The target was the putative 40S ribosomal protein S12 of Entamoeba invadens IP1.

Target sequence: MSEENGEAQVAQEVEQVEELSQELKDIKEVLKQAKVQCTLIKGLKQSLKFIENDNALYAFIAEDLDEEDYKKLITALCKEKNIKIVKVPQKSQLAEWTSQAKVNAEGKVVRSTKCSCAVIGKRIRMSDELKRMQAKVQA

Starting minibinder sequence: MSEKEREVIRLLVIFFLILIERVLAEKSPDYRKDIERYRRRLKNVTSLEEIIKFMREEVNLSGKEFRRVSRRLRIFYRAFKKMINN

Backbone model:
Amino acid sequence: MSEENGEAQVAQEVEQVEELSQELKDIKEVLKQAKVQCTLIKGLKQSLKFIENDNALYAFIAEDLDEEDYKKLITALCKEKNIKIVKVPQKSQLAEWTSQAKVNAEGKVVRSTKCSCAVIGKRIRMSDELKRMQAKVQA
Amino acid sequence: MSEKEREVIRLLVIFFLILIERVLAEKSPDYRKDIERYRRRLKNVTSLEEIIKFMREEVNLSGKEFRRVSRRLRIFYRAFKKMINN
């Protein structure tokens, strides 16, 4: 038993984490681009309304969403509308990546607290990050 | 009624209230009170037809609005059943 075996195992774990992080980095950048381009809808009810109006390109759903009924409803609606769902591991990540900075009465920057679901619109401009995300979702 | 069918109907009520909220918001500033009352009235429904009967009798819709919402409910009833049974 040598440190070389331990180092090889650690290197493999880091590489696997970086691969997952790269997919999540692309998702994060796509959400940022949608926000900048004013085509990001967030919130379970608002997302459902947007999807029902046939404006949605992708839905993003947190895997740890505790609102199972809304998750199932969005899933069924996306399936009927042929909208692909992109899974984000934690709603805290989705909330961070979709949040908008606000300034409270005390002058401090605060962010929106929760986001279990977000949707981006069909008018989003193509980017390298969006292309990579699309390839992973469609595969 | 099976647990799966109960879940389908619960999801359908949520979807129904979303559809109706859009219509009522154009008609009345008090629509949020109406939506909450409808939610309570629909808590124990067991079928799509009970939801449609409730809409016919209790919600102020035009004939066109009623037919449109009914059609969407039927489409999504099938989608919810497929999703939950798979």

All structures and effects on binding were computed predictions rather than measurements.

## Mutant 1

Met83→Leu replaced a residue in binder helix 4 that rested against target Lys72 and Ala76. Judged against the starting design, the initial reference, it conferred diminished predicted binding. Leucine only grazed the target, and contacts from binder helix 1 to target Glu52 and Asn53 disappeared. Methionine's longer, flexible chain may have reached this surface more easily.

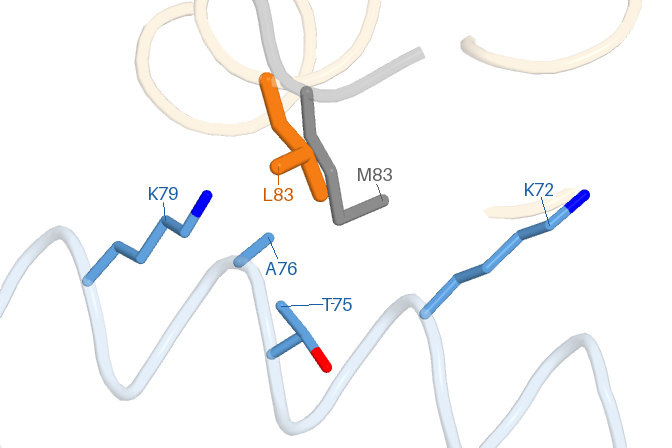
Met83→Leu near target Lys72, Thr75, Ala76 and Lys79, with the old side chain gray, the new orange and target residues blue. In every panel, a dashed line is a polar contact in that particular model; the discussion ignores those that don't recur across predictions.

## Mutant 2

Glu21→Val and Phe76→Ile altered, respectively, a salt-bridge partner of target Lys45 and a ring lying against target Leu77 and Glu80. Predicted binding suffered greatly, and the binder could not be placed reliably. Loss of the charge, the aromatic surface or both may have been responsible.

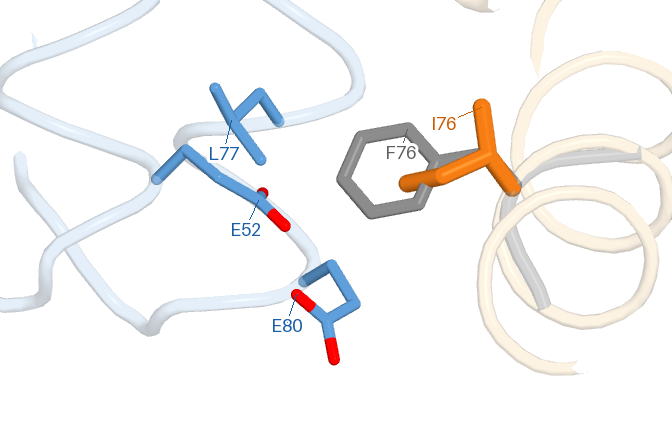
Phe76→Ile overlaid on the reference pose, near target Glu52, Leu77 and Glu80.

## Mutant 3

Leu19→Asn and Glu21→Asp changed binder helix 1, where Leu19 contacted target Glu52 and Glu21 paired with target Lys45. In short, the prediction was far worse. No dependable binding arrangement emerged, so contacts could not distinguish the added polarity from the shortened acid as a cause.

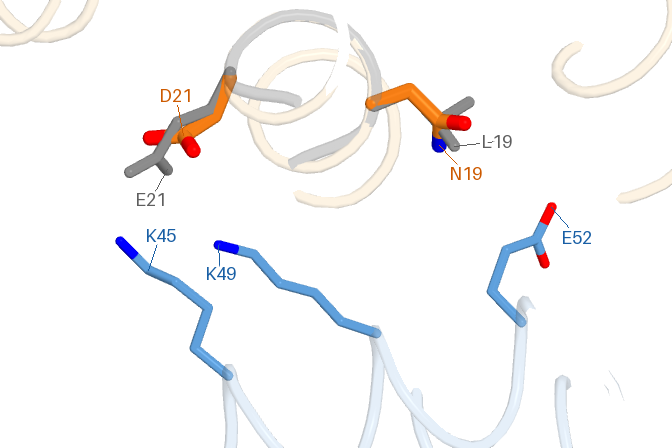
Leu19→Asn and Glu21→Asp overlaid on the reference pose, near target Lys45, Lys49 and Glu52.

## Mutant 4

Ile14→Leu and Ile18→Leu lay a turn apart in binder helix 1. Ile14 had contacted target Asp69, Tyr70 and Leu73, and Ile18 target Leu48 and Lys49. The pair was favorable for predicted binding and became the reference.

Leu14 touched its neighbors only lightly, while Leu18 kept its packing. Binder Phe15, Arg22 and Arg72 gained packing against target Leu77, Lys49 and Glu52, respectively. Leucine branches farther from the backbone and favors helices more than isoleucine, which may have helped the wider interface settle.

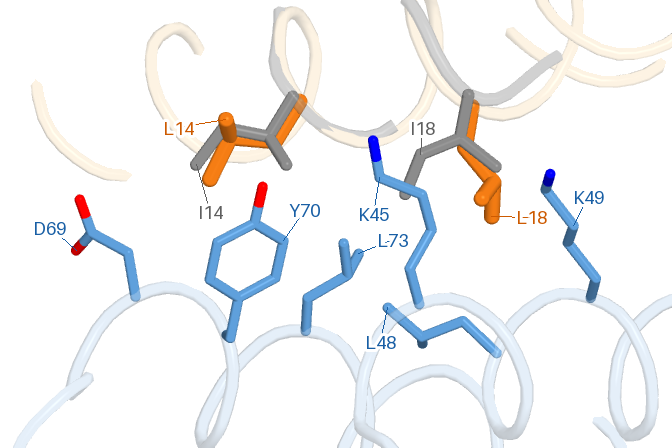
Ile14→Leu and Ile18→Leu near target Leu48, Lys49, Asp69, Tyr70 and Leu73.

## Mutant 5

Leu19→Lys and Ala79→Gln replaced nonpolar residues touching target Glu52 and Glu80, respectively. Together they were predicted to strongly disfavor complex formation. Lys19 formed a salt bridge with target Glu52, but Gln79 made little contact, and binder Arg22 and Arg72 lost their recently gained packing. The new ion pair apparently could not compensate.

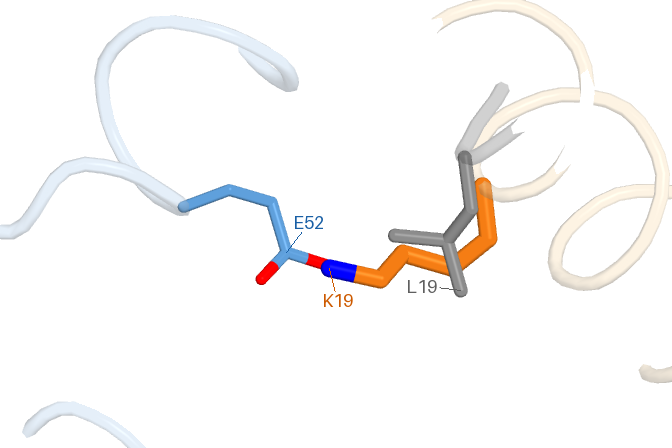
Leu19→Lys beside target Glu52.

## Mutant 6

Ile75→Ala and Phe80→Trp changed binder helix 4, where Ile75 skimmed target Glu80 and Phe80 rested on target Ala76. The modelled complex was likely looser than with the reference. Both positions kept the same contacts, leaving the decline unexplained.

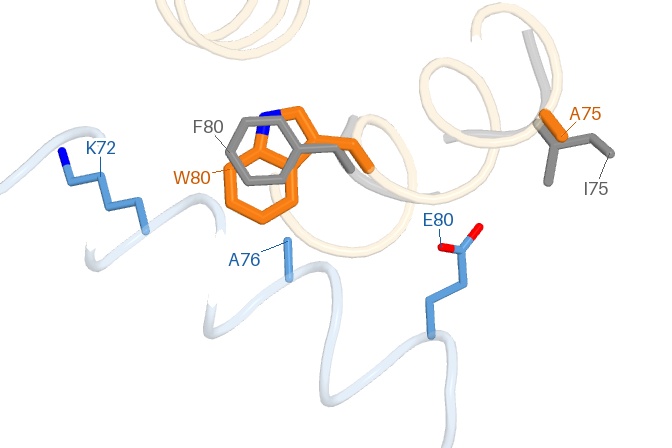
Ile75→Ala and Phe80→Trp near target Lys72, Ala76 and Glu80.

## Mutant 7

Leu11→Glu introduced an acid where binder helix 1 packed against target Asp69 and Lys72. Relative to the reference, it conferred greatly diminished predicted binding, with no reliable placement of the binder. Lost hydrophobic packing and repulsion from target Asp69 plausibly outweighed any attraction to Lys72.

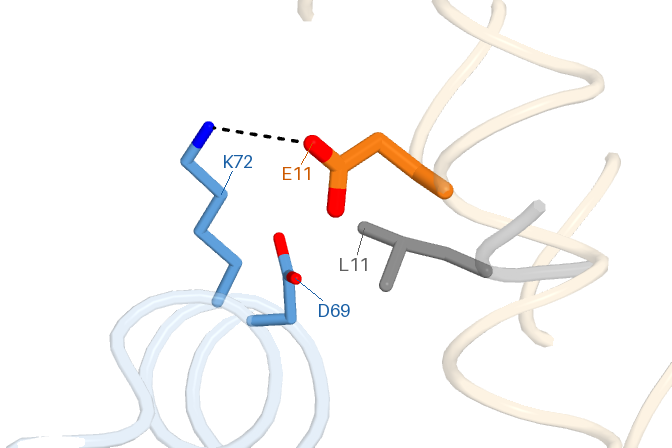
Leu11→Glu near target Asp69 and Lys72.

## Mutant 8

Glu7→Leu removed an acid that both lay against target Lys72 and formed a salt bridge with it. Computed binding suffered severely, and the binding geometry became uncertain. Leucine can pack but cannot pair with a charge, suggesting that the salt bridge mattered.

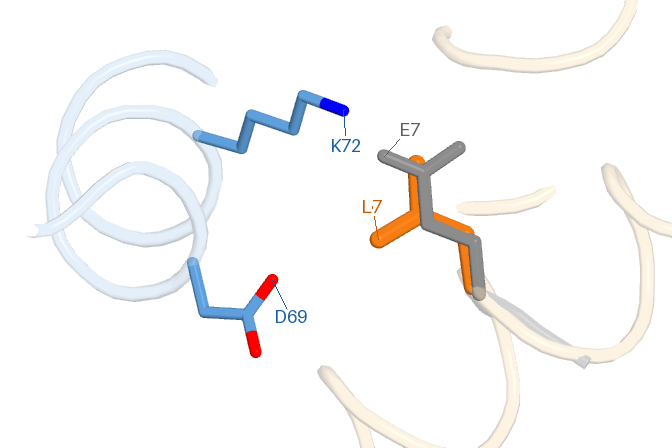
Glu7→Leu overlaid on the reference pose, near target Asp69 and Lys72.

## Mutant 9

Phe15→His and Glu21→Asp altered a ring contacting target Glu52, Leu73 and Leu77, and the acid paired with target Lys45. The predicted result, put briefly, was much worse.

Asp21 kept the salt bridge. His15 hydrogen-bonded to target Glu52 and still met Leu73 but no longer Leu77, while nearby binder contacts rearranged. A smaller, polar ring probably suited the target's leucines poorly, although this substitution was not tested alone.

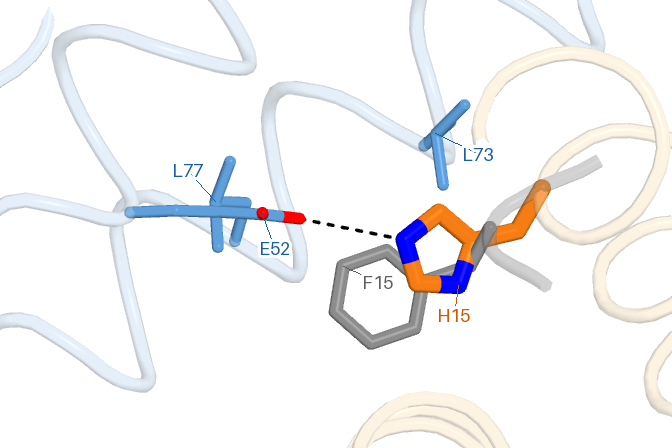
Phe15→His near target Glu52, Leu73 and Leu77.

## Mutant 10

Glu7→Asp and Arg10→Lys preserved the charges of residues that packed and formed salt bridges with target Lys72 and Asp69, respectively. The pair was highly unfavorable for predicted binding. Asp7 scarcely reached its partner, Lys10 kept only the salt bridge, and binder Arg72 lost its bridge to target Glu80. Side-chain reach and shape therefore seemed to matter alongside charge.

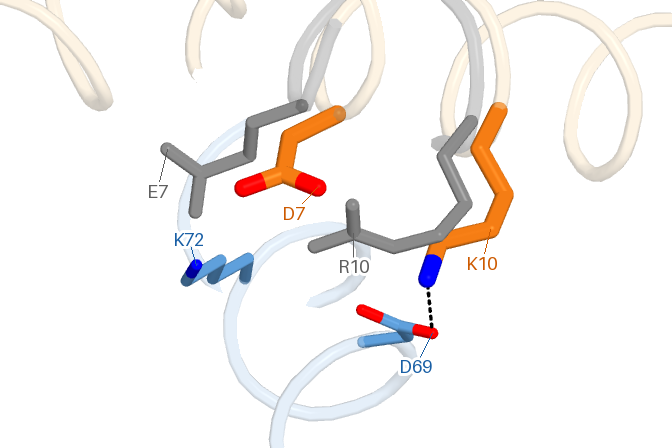
Glu7→Asp and Arg10→Lys near target Asp69 and Lys72.

## Mutant 11

Leu11→Asn and Phe15→Trp replaced the leucine against target Asp69 and Lys72 and the ring against target Glu52, Leu73 and Leu77. They were expected to disfavor complex formation heavily, and no trustworthy arrangement was obtained. Polarity at binder position 11 or bulk at 15 could have disrupted packing.

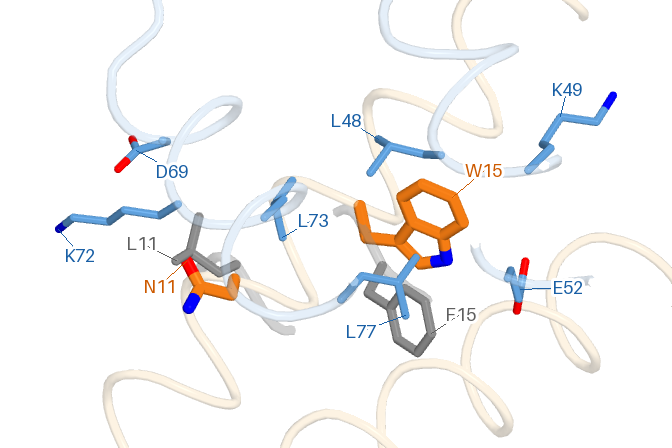
Leu11→Asn and Phe15→Trp near target Glu52, Asp69, Lys72, Leu73 and Leu77.

## Mutant 12

Leu18→Ile restored the starting residue beside target Leu48 and Lys49, while Met83→Leu replaced a side chain now touching target Ala76, Lys79 and Glu80. The complex was predicted to be far looser than with the reference, and its geometry was unresolved. This agreed with mutants 1 and 4, although neither substitution's share could be assigned.

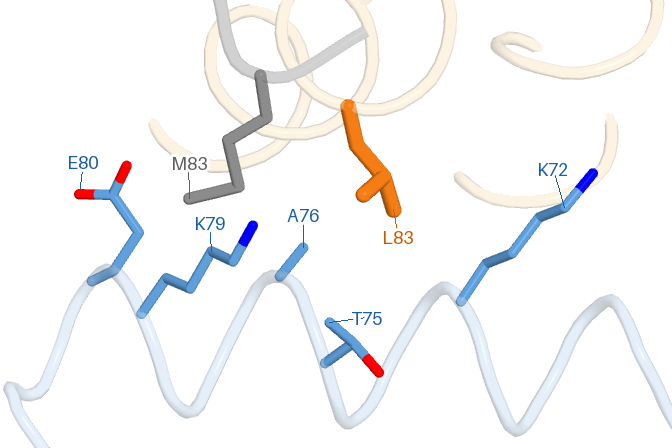
Met83→Leu near target Ala76, Lys79 and Glu80.

## Mutant 13

Leu19→Ile and Arg72→His changed two binder residues packed against target Glu52; the arginine also formed salt bridges with target Glu52 and Glu80. Compared with the reference, they conferred much weaker predicted binding. His72 retained packing but neither bridge, and Ile19 made only glancing contact. Histidine, shorter and mostly uncharged, was probably a poor partner for the two acids.

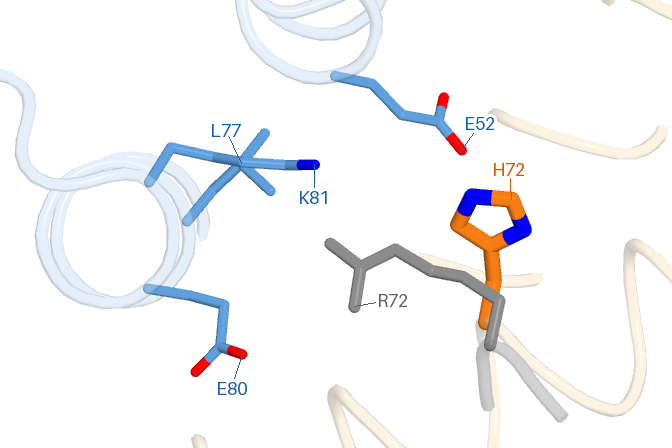
Arg72→His near target Glu52, Leu77, Glu80 and Lys81.

## Mutant 14

Leu11→Ile and Glu21→Asp modified the packing against target Asp69 and Lys72 and the salt bridge to target Lys45. Predicted binding improved, and this mutant became the reference.

Ile11 contacted target Asp69 and Leu73, and Asp21 kept the bridge, although binder Leu18 and Leu19 lost some packing. Hydrophobic contact with target Leu73 may have helped. The result also suggested that Asp21 alone did not explain the declines in mutants 3 and 9.

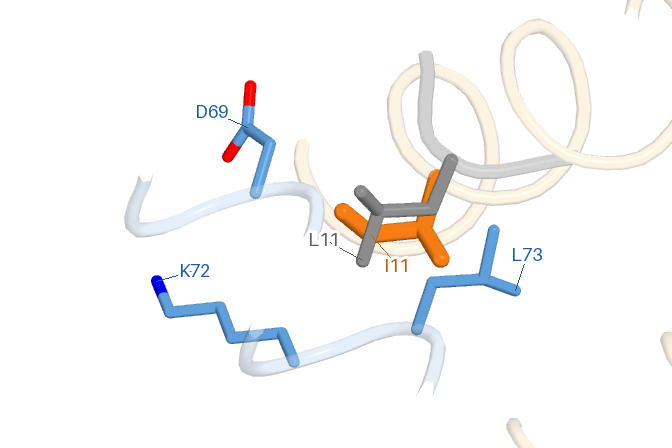
Leu11→Ile near target Asp69, Lys72 and Leu73.

## Mutant 15

Glu7→Asp shortened the acid paired with target Lys72, and Ala79→Leu enlarged the residue against target Glu80. In a word, the prediction was neutral, and the reference was retained. Asp7 held the salt bridge, Leu79 still met target Glu80, and binder Ile11 gained contact with target Lys72. The shorter acid thus appeared tolerable in this setting.

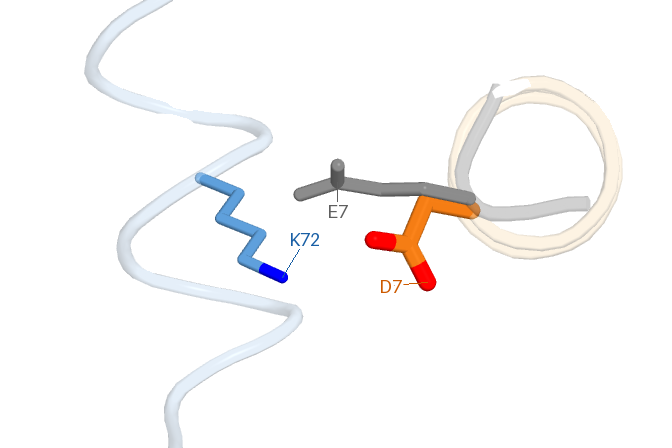
Glu7→Asp beside target Lys72.

## Mutant 16

Arg22→Met replaced a positively charged residue of binder helix 1 lying against target Lys49. The substitution was favorable for computed binding and was kept. Met22 packed against target Lys49 and Glu52, while binder Ile11, Leu14 and Leu18 gained contacts with target Lys72, Tyr70 and Lys49, respectively. Methionine probably covered the hydrocarbon portion of Lys49 without bringing a like charge near it.

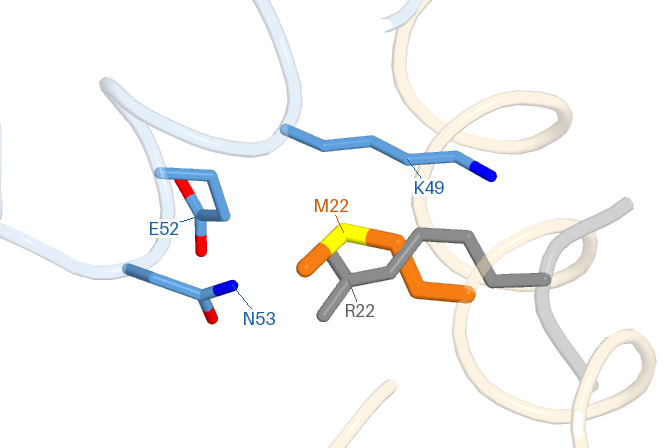
Arg22→Met near target Lys49, Glu52 and Asn53.

## Final design and target preferences

Mutant 16 was the best design overall, with far better predicted binding than the start and a confidently modelled interface. It carried Leu11→Ile, Ile14→Leu, Ile18→Leu, Glu21→Asp and Arg22→Met.

Final sequence: MSEKEREVIRILVLFFLLLIDMVLAEKSPDYRKDIERYRRRLKNVTSLEEIIKFMREEVNLSGKEFRRVSRRLRIFYRAFKKMINN

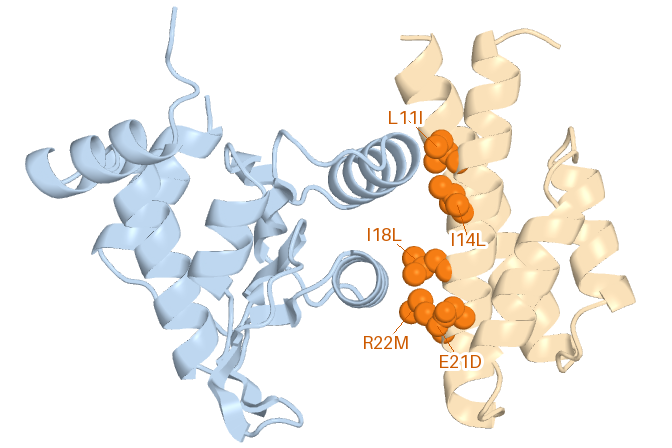
The final complex, with the target pale blue, the binder pale orange and side chains differing from the start as orange spheres.

The predictions favored a nonpolar face, built from binder helices 1 and 4, against the target's helices. In helix 1, Ile11 and Leu14 covered the target patch of Asp69, Tyr70, Lys72 and Leu73, and Phe15 met target Leu73 and Leu77. Binder Leu18, Leu19 and Met22 covered target Leu48, Lys49 and Glu52. In helix 4, Phe76 lay on target Leu73, Ala76 and Leu77, with binder Ala79, Phe80 and Met83 extending across target Ala76, Lys79 and Glu80.

Around this face, the predictions favored complementary charges: acids at binder positions 7 (for target Lys72) and 21 (for target Lys45 and Lys49), and arginines at 10 (for target Asp69) and 72 (for target Glu52 and Glu80). Arg39 of binder helix 2, never varied, added a hydrogen bond to target Tyr70.

Single substitutions argued against leucine at binder positions 7 or 83, glutamate at 11 and arginine at 22. Paired substitutions argued, less decisively, against polar residues at 11, 15 or 19, losing the charge at 21 or 72, and replacing Arg10 or the interface phenylalanines. In these models, a new salt bridge or hydrogen bond did not appear to make up for lost packing.